Biochemist: The target is an HPt domain-containing protein from Christensenella, possibly just one domain of it, and the binder is a nanobody.

Target sequence: MNREKLIAAGIDYDDGLKRMSGNEALYEKFLIKFLQDDNIHILGKSGQVDTDTVFRAVHTLKGVSATLGIKELAEACDVICKKIRAGETDYELNEVYRRYGNVAQAIEAEVK

Starting nanobody: QVQLVESGGGLVQPGGSLRLSCVASGFTSGERLRYRVGWFRQAPGKEREGLSLISSVSGGTTSYSDSVKGRFTISRDNAKNTVYLQMNSLKPEDTAVYYCVATYPTAPGFNYYWGQGTQVTVSS

Computed backbone of the complex, before any changes:
Amino acid sequence: MNREKLIAAGIDYDDGLKRMSGNEALYEKFLIKFLQDDNIHILGKSGQVDTDTVFRAVHTLKGVSATLGIKELAEACDVICKKIRAGETDYELNEVYRRYGNVAQAIEAEVK
Amino acid sequence: QVQLVESGGGLVQPGGSLRLSCVASGFTSGERLRYRVGWFRQAPGKEREGLSLISSVSGGTTSYSDSVKGRFTISRDNAKNTVYLQMNSLKPEDTAVYYCVATYPTAPGFNYYWGQGTQVTVSS
Repeated sequence: MNREKLIAAGIDYDDGLKRMSGNEALYEKFLIKFLQDDNIHILGKSGQVDTDTVFRAVHTLKGVSATLGIKELAEACDVICKKIRAGETDYELNEVYRRYGNVAQAIEAEVK
Repeated sequence: QVQLVESGGGLVQPGGSLRLSCVASGFTSGERLRYRVGWFRQAPGKEREGLSLISSVSGGTTSYSDSVKGRFTISRDNAKNTVYLQMNSLKPEDTAVYYCVATYPTAPGFNYYWGQGTQVTVSS
């Protein structure tokens, strides 16, 4: 994969690679597997999902993103987690979608 | 370009069954990793209701609308690029236009690719 294009899209490649003990092949395999993650689709279902389902989806997406070095997406997910814990019901997922979309598009462009 | 073609709608009596089919094509190999195919419906005078989605790759996690849980089953035939909706124990309130939908996450949200829809009517 092109490291510089991934970094430009918001993937801290060196940080994610470090968490994979420097194993580039393993790290890049997990980046591709990130495209298969269902949590973004759970969030996108018509807005008819309950708050517990939203919380679990963003909390999982936060953890996966953080592990892969996708820090801004993880932070956007954390904001939503904190709002739900505070009992807010008017949170918006726009920033989660934006950061996910940019990262996913960059990874997708590197798939054969 | 993405194409979705539904079939299998029609008139059925309460308690009956139908199977809807959707052939989905036109995604690149990279896009196939990210998109989901599933079913929405719209009854007259109501908002569209998402029923269930299935992964284009693994057959993945599905979640069902509470209104159809236990009665409707989504499935996929990878060899035919076809997604099915098996509808059992049909009720008059299931009367709607049923849409095959492909969802594809983008910034700032989702692209939705819609089929033309197929009418399902549940009536005595």

Where is the site?

Structural biologist: It is a mostly helical surface within target residues 32–48 and 94–111. All structures here are models, and the binding outcomes are predicted from them rather than measured. Numbering runs sequentially along each chain, not by an antibody scheme.

Biochemist: What does L33→K/T103→L do, in the nanobody's CDR1 and CDR3?

Structural biologist: The calculation disfavors it. Neither this variant nor the starting design docks convincingly, so contacts cannot explain the difference. The starting design stays.

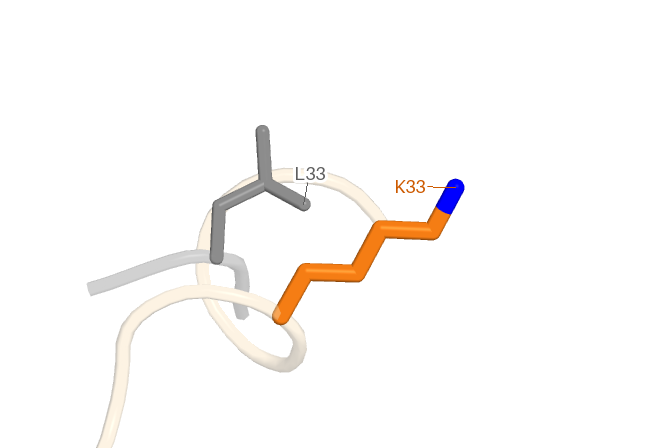
L33→K with the old binder laid onto the new pose, the old side chain gray and the new orange; target residues, blue elsewhere, are too distant to draw. Dashes in these pictures mark polar contacts in a single prediction; the text counts only contacts that most of the models share.

Biochemist: And G30→S/E31→S in CDR1?

Structural biologist: That is predicted to stabilize the complex and becomes the current lead. A credible pose emerges, with both serines grazing target E108 and S30 also brushing target V111. Removing a negative charge near E108 may relieve repulsion, though neither substitution is tested alone.

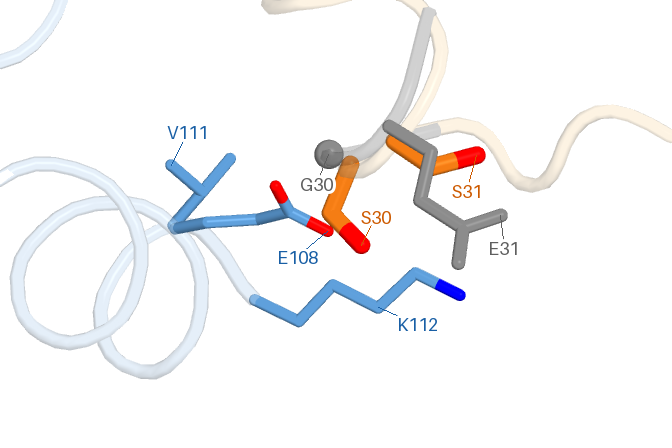
G30→S/E31→S with target E108, V111 and K112.

Biochemist: How about R36→H/F110→V, in CDR1 and CDR3?

Structural biologist: It is strongly disfavored, and the pose becomes uncertain. In the current lead, R36 forms a salt bridge with target D38, hydrogen-bonds to the backbone of target Q36 and D37, and lies against target H41. Binder F110 nestles against target I40, H41, G44 and Y97. Histidine probably lacks arginine's reach and charge, and valine covers less surface than phenylalanine.

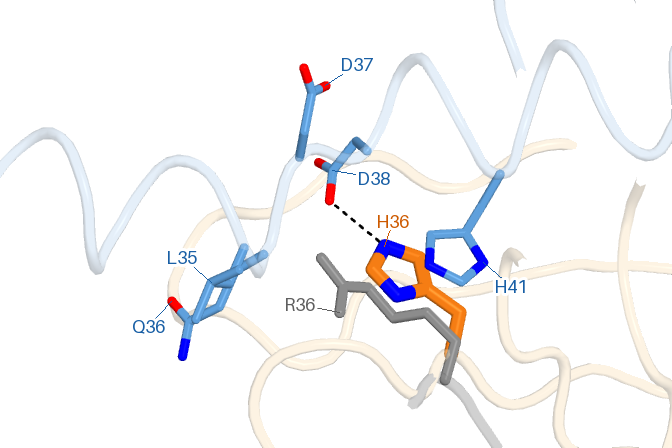
R36→H with target Q36, D37, D38 and H41.

Biochemist: What about T103→D/F110→Y, both in CDR3?

Structural biologist: This pair is predicted to destabilize the complex, leaving no reliable placement. Binder T103 hydrogen-bonds to target H41, which the F110 ring also touches. An added charge or hydroxyl may be costly to bury there.

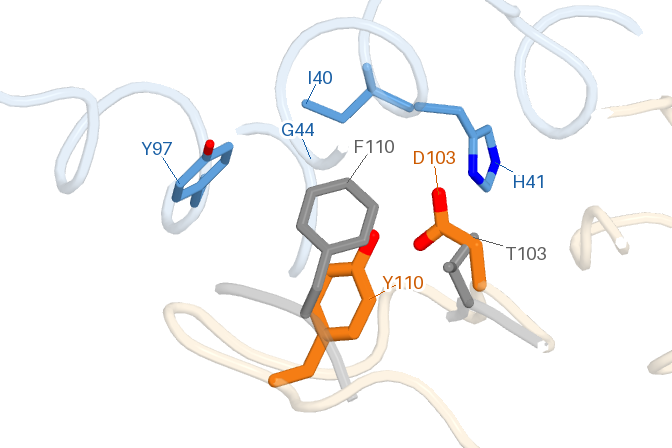
T103→D/F110→Y laid onto the earlier pose, with target I40, H41, G44 and Y97.

Biochemist: And R34→L/T103→Y?

Structural biologist: The calculation disfavors it heavily and cannot settle on a pose. In CDR1, R34 rests against target L35 and A104 and pairs with target E108, while its backbone hydrogen-bonds to target H41. Leucine cannot supply that salt bridge, and tyrosine may be too bulky to replace threonine beside H41.

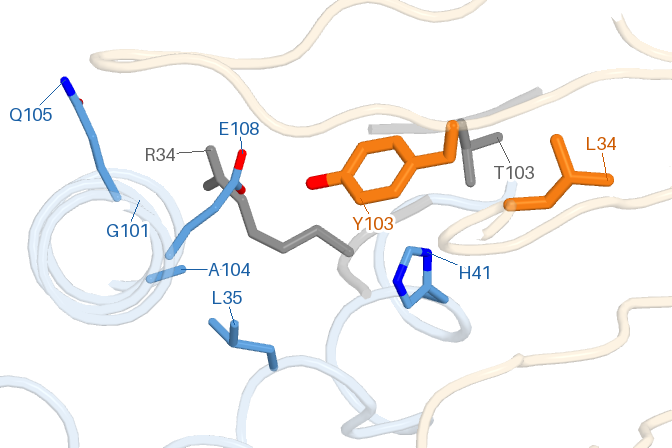
R34→L/T103→Y laid onto the earlier pose, with target L35, H41, A104 and E108.

Biochemist: What happens with G60→S/T61→I in CDR2?

Structural biologist: It is favored, and both substitutions carry forward. Where glycine only skims target D38, serine hydrogen-bonds to it, a plausible source of the gain. Binder position 61 touches D38 lightly with either side chain.

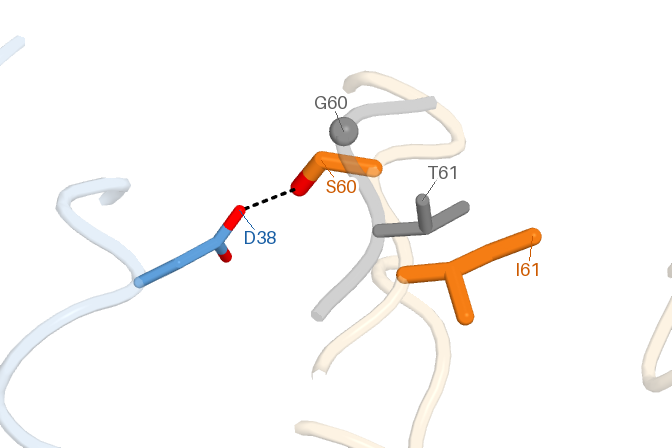
G60→S/T61→I with target D38.

Biochemist: Then I61→G/N111→T?

Structural biologist: That is predicted to destabilize the complex. Binder position 61 loses its light touch on target D38, while position 111 in CDR3 has no lasting contact either way. Also lost are hydrogen bonds from binder S60 to target D38 and from the binder S63 backbone to target K45, plus binder A107's packing against target R98. Glycine may loosen CDR2.

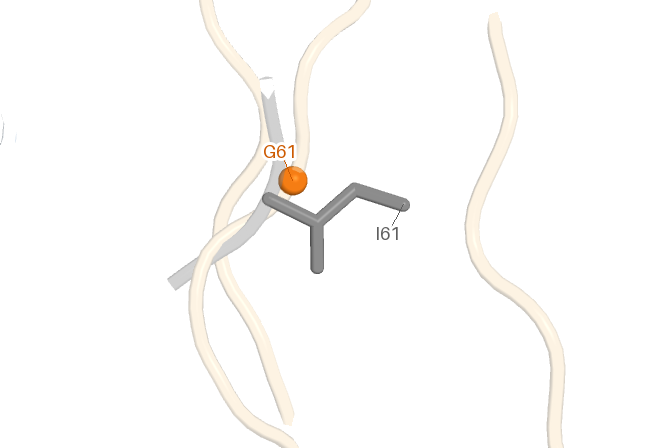
I61→G, with no target residue near enough to draw.

Biochemist: How does R36→Q/F110→I fare?

Structural biologist: It is sharply disfavored, with no dependable pose. Glutamine can hydrogen-bond but cannot form arginine's salt bridge to target D38. Isoleucine is hydrophobic, yet may fit poorly where the flat ring meets target I40 and Y97.

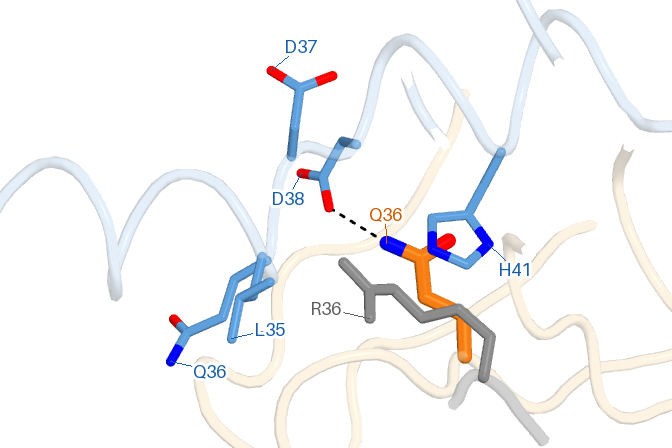
R36→Q with target Q36, D37, D38 and H41.

Biochemist: And L53→K/F110→S?

Structural biologist: The pair is predicted to destabilize the complex greatly, and docking again becomes uncertain. L53 in CDR2 only brushes target H41, whereas binder F110 packs broadly. Losing the ring is the likelier cause, although the new charge could contribute.

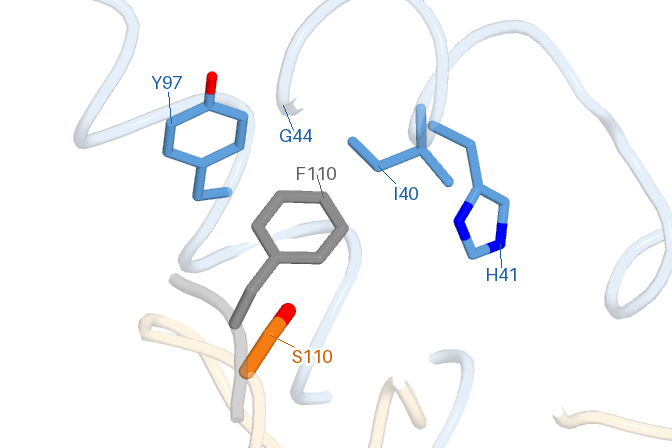
F110→S laid onto the earlier pose, with target I40, H41, G44 and Y97.

Biochemist: What of R34→I/Y104→K, in CDR1 and CDR3?

Structural biologist: Predicted stability is essentially unchanged, so the current lead stays. Isoleucine keeps the packing against target L35 and the backbone hydrogen bond to target H41, but leaves target A104 and merely rests against target E108. Lysine replaces tyrosine's hydrogen bond and packing at E108 with a salt bridge, perhaps compensating for the one arginine no longer supplies. Binder F110 also loses its packing against H41.

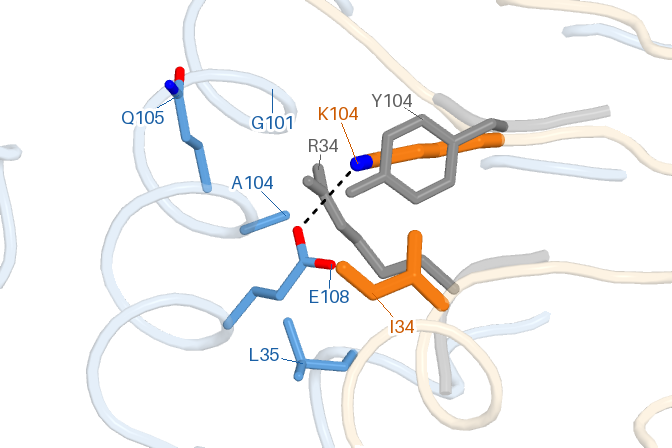
R34→I/Y104→K with target L35, A104 and E108.

Biochemist: What does S30→A/Y35→F do in CDR1?

Structural biologist: The calculation favors it, making it the current lead. Alanine sits against target V111, as serine does by this stage. Phenylalanine grazes target H41, where tyrosine has no persistent contact. These small changes do not clearly explain the gain.

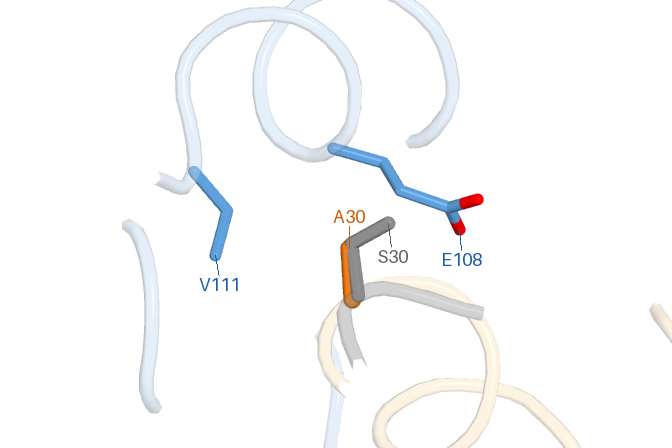
S30→A with target E108 and V111.

Biochemist: And L33→I/T106→Q?

Structural biologist: It is strongly disfavored and cannot be placed reliably. Binder L33 fits against target L35, Q36 and V111, while T106 in CDR3 skims target Y97 and G101. Isoleucine's branching near the backbone may spoil the fit, or the longer glutamine may crowd its neighbors.

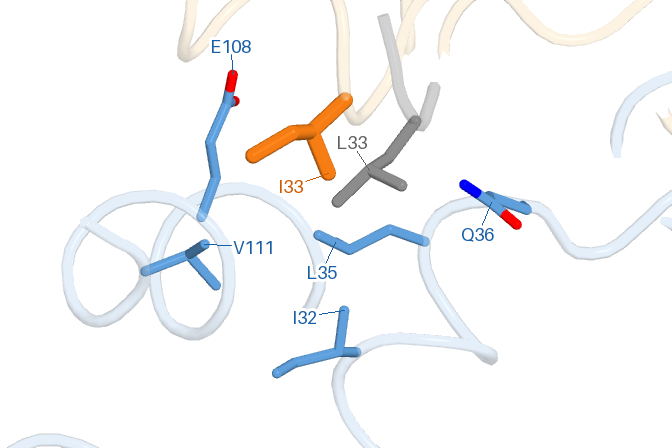
L33→I with target L35, Q36 and V111.

Biochemist: How about A30→S/R36→G?

Structural biologist: This is predicted to destabilize the complex severely, with no clear pose remaining. Serine at binder position 30 already fits against target V111 in an earlier lead, so suspicion falls on glycine. It removes the side chain that engages target Q36, D38 and H41.

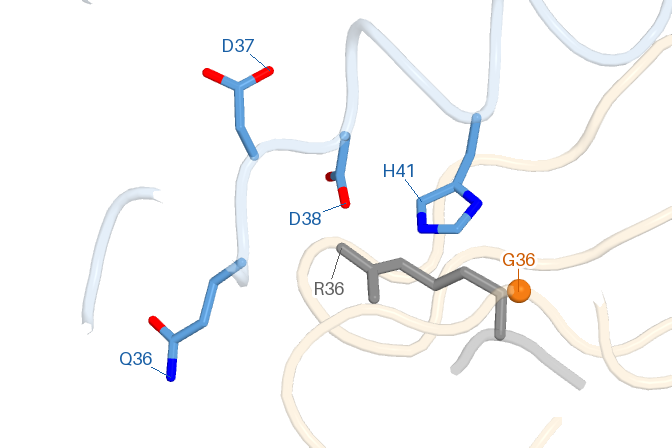
R36→G with target Q36, D37, D38 and H41.

Biochemist: And A30→S/P108→Q?

Structural biologist: That variant is predicted to stabilize the complex and becomes the current lead. Serine keeps alanine's packing against target V111. In CDR3, proline grazes target Y97, while glutamine makes no consistent contact. The contacts offer no explanation, though replacing proline might let the loop relax.

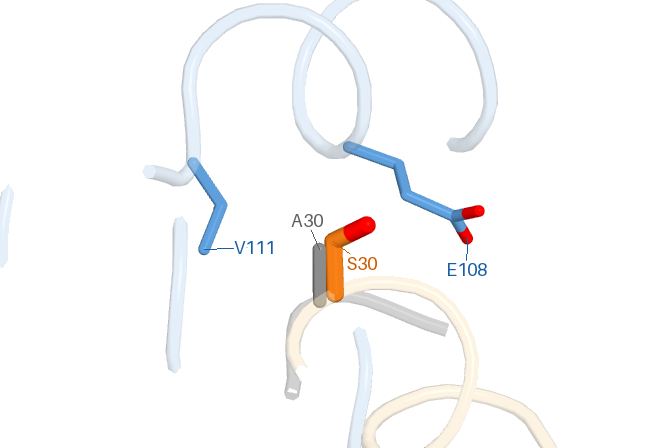
A30→S with target E108 and V111.

Biochemist: What happens with S30→I/G109→K?

Structural biologist: The calculation strongly disfavors it. Isoleucine adds packing against target E108 to that against V111, and binder T103 regains a hydrogen bond to target H41. However, lysine loses glycine's light touch on target Y97, binder L33 leaves V111, and binder A107 loses its backbone hydrogen bond and packing with target R98. The larger residues may displace their loops.

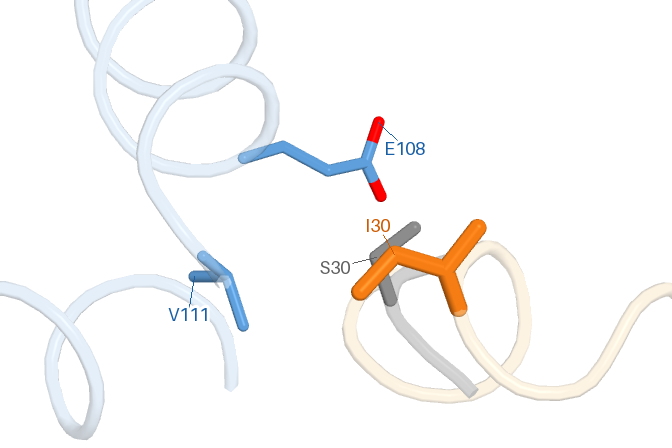
S30→I with target E108 and V111.

Biochemist: What about S30→N/L33→H?

Structural biologist: It is disfavored. Asparagine lies against target E108 instead of V111, and histidine keeps target L35 but loses Q36 and V111. The binder S31 backbone gains a hydrogen bond to E108 and binder Y112 packs against target G44, but these apparently cannot offset the poorer hydrophobic fit.

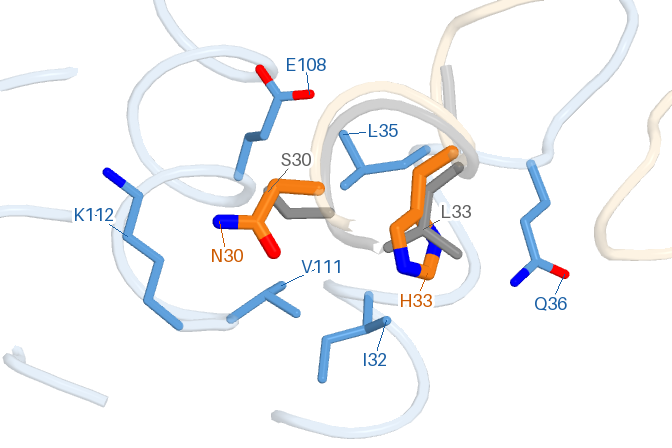
S30→N/L33→H with target L35, Q36, E108 and V111.

Biochemist: And R34→S/S60→G?

Structural biologist: A large destabilization is predicted. Binder S34 keeps the backbone hydrogen bond to target H41, but trades the salt bridge with target E108 for hydrogen bonds and stops packing against target L35 and A104. Glycine loses the hydrogen bond to target D38. Binder R32 and L33 gain contacts with E108, while binder S30, L33 and Y104 lose theirs with target V111, Q36 and E108, respectively. CDR1 seems to shift into a poorer arrangement.

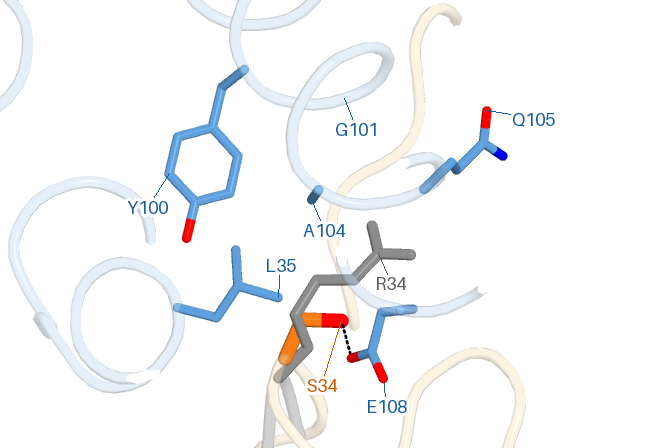
R34→S with target L35, A104 and E108.

Biochemist: Which design comes out best overall?

Structural biologist: The current lead, carrying G30→S/E31→S/Y35→F/G60→S/T61→I/P108→Q. The calculation favors it greatly over the start and models its interface with confidence.

Final nanobody: QVQLVESGGGLVQPGGSLRLSCVASGFTSSSRLRFRVGWFRQAPGKEREGLSLISSVSGSITSYSDSVKGRFTISRDNAKNTVYLQMNSLKPEDTAVYYCVATYPTAQGFNYYWGQGTQVTVSS

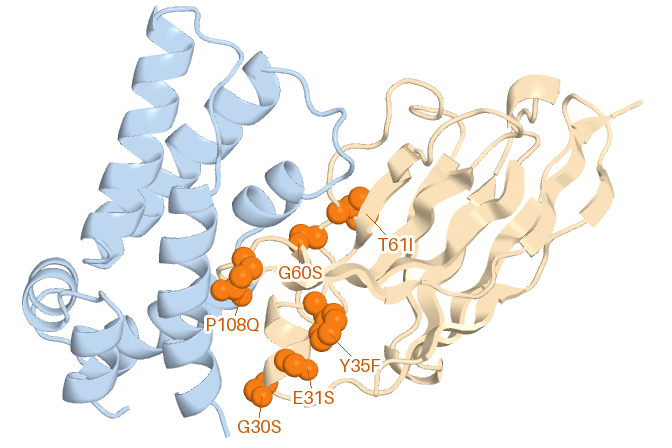
The final complex, with the target pale blue, the binder pale orange and side chains that differ from the start as orange spheres.

Biochemist: So what does this target want from a binder?

Structural biologist: The predictions favor hydrophobic packing alongside partners for its acidic residues. On the binder, that means arginine at 36 and a hydrogen-bonding serine at 60 for target D38, phenylalanine at 110 for the patch around target I40 and Y97, and leucine at 33 with a small residue at 30 for target V111. Target E108 is served by binder R34 and Y104, although isoleucine and lysine together do about as well. Binder P105 adds packing against target I40, H41 and Y100, and backbone hydrogen bonds link binder A107 to target R98 and framework L51 and S63 to target K45.

The calculation disfavors variants that replace binder L33, R36, T103 or F110, put glycine at 60 or 61, or enlarge 30 and 109 together. Because the substitutions come in pairs, each single-position preference remains an inference.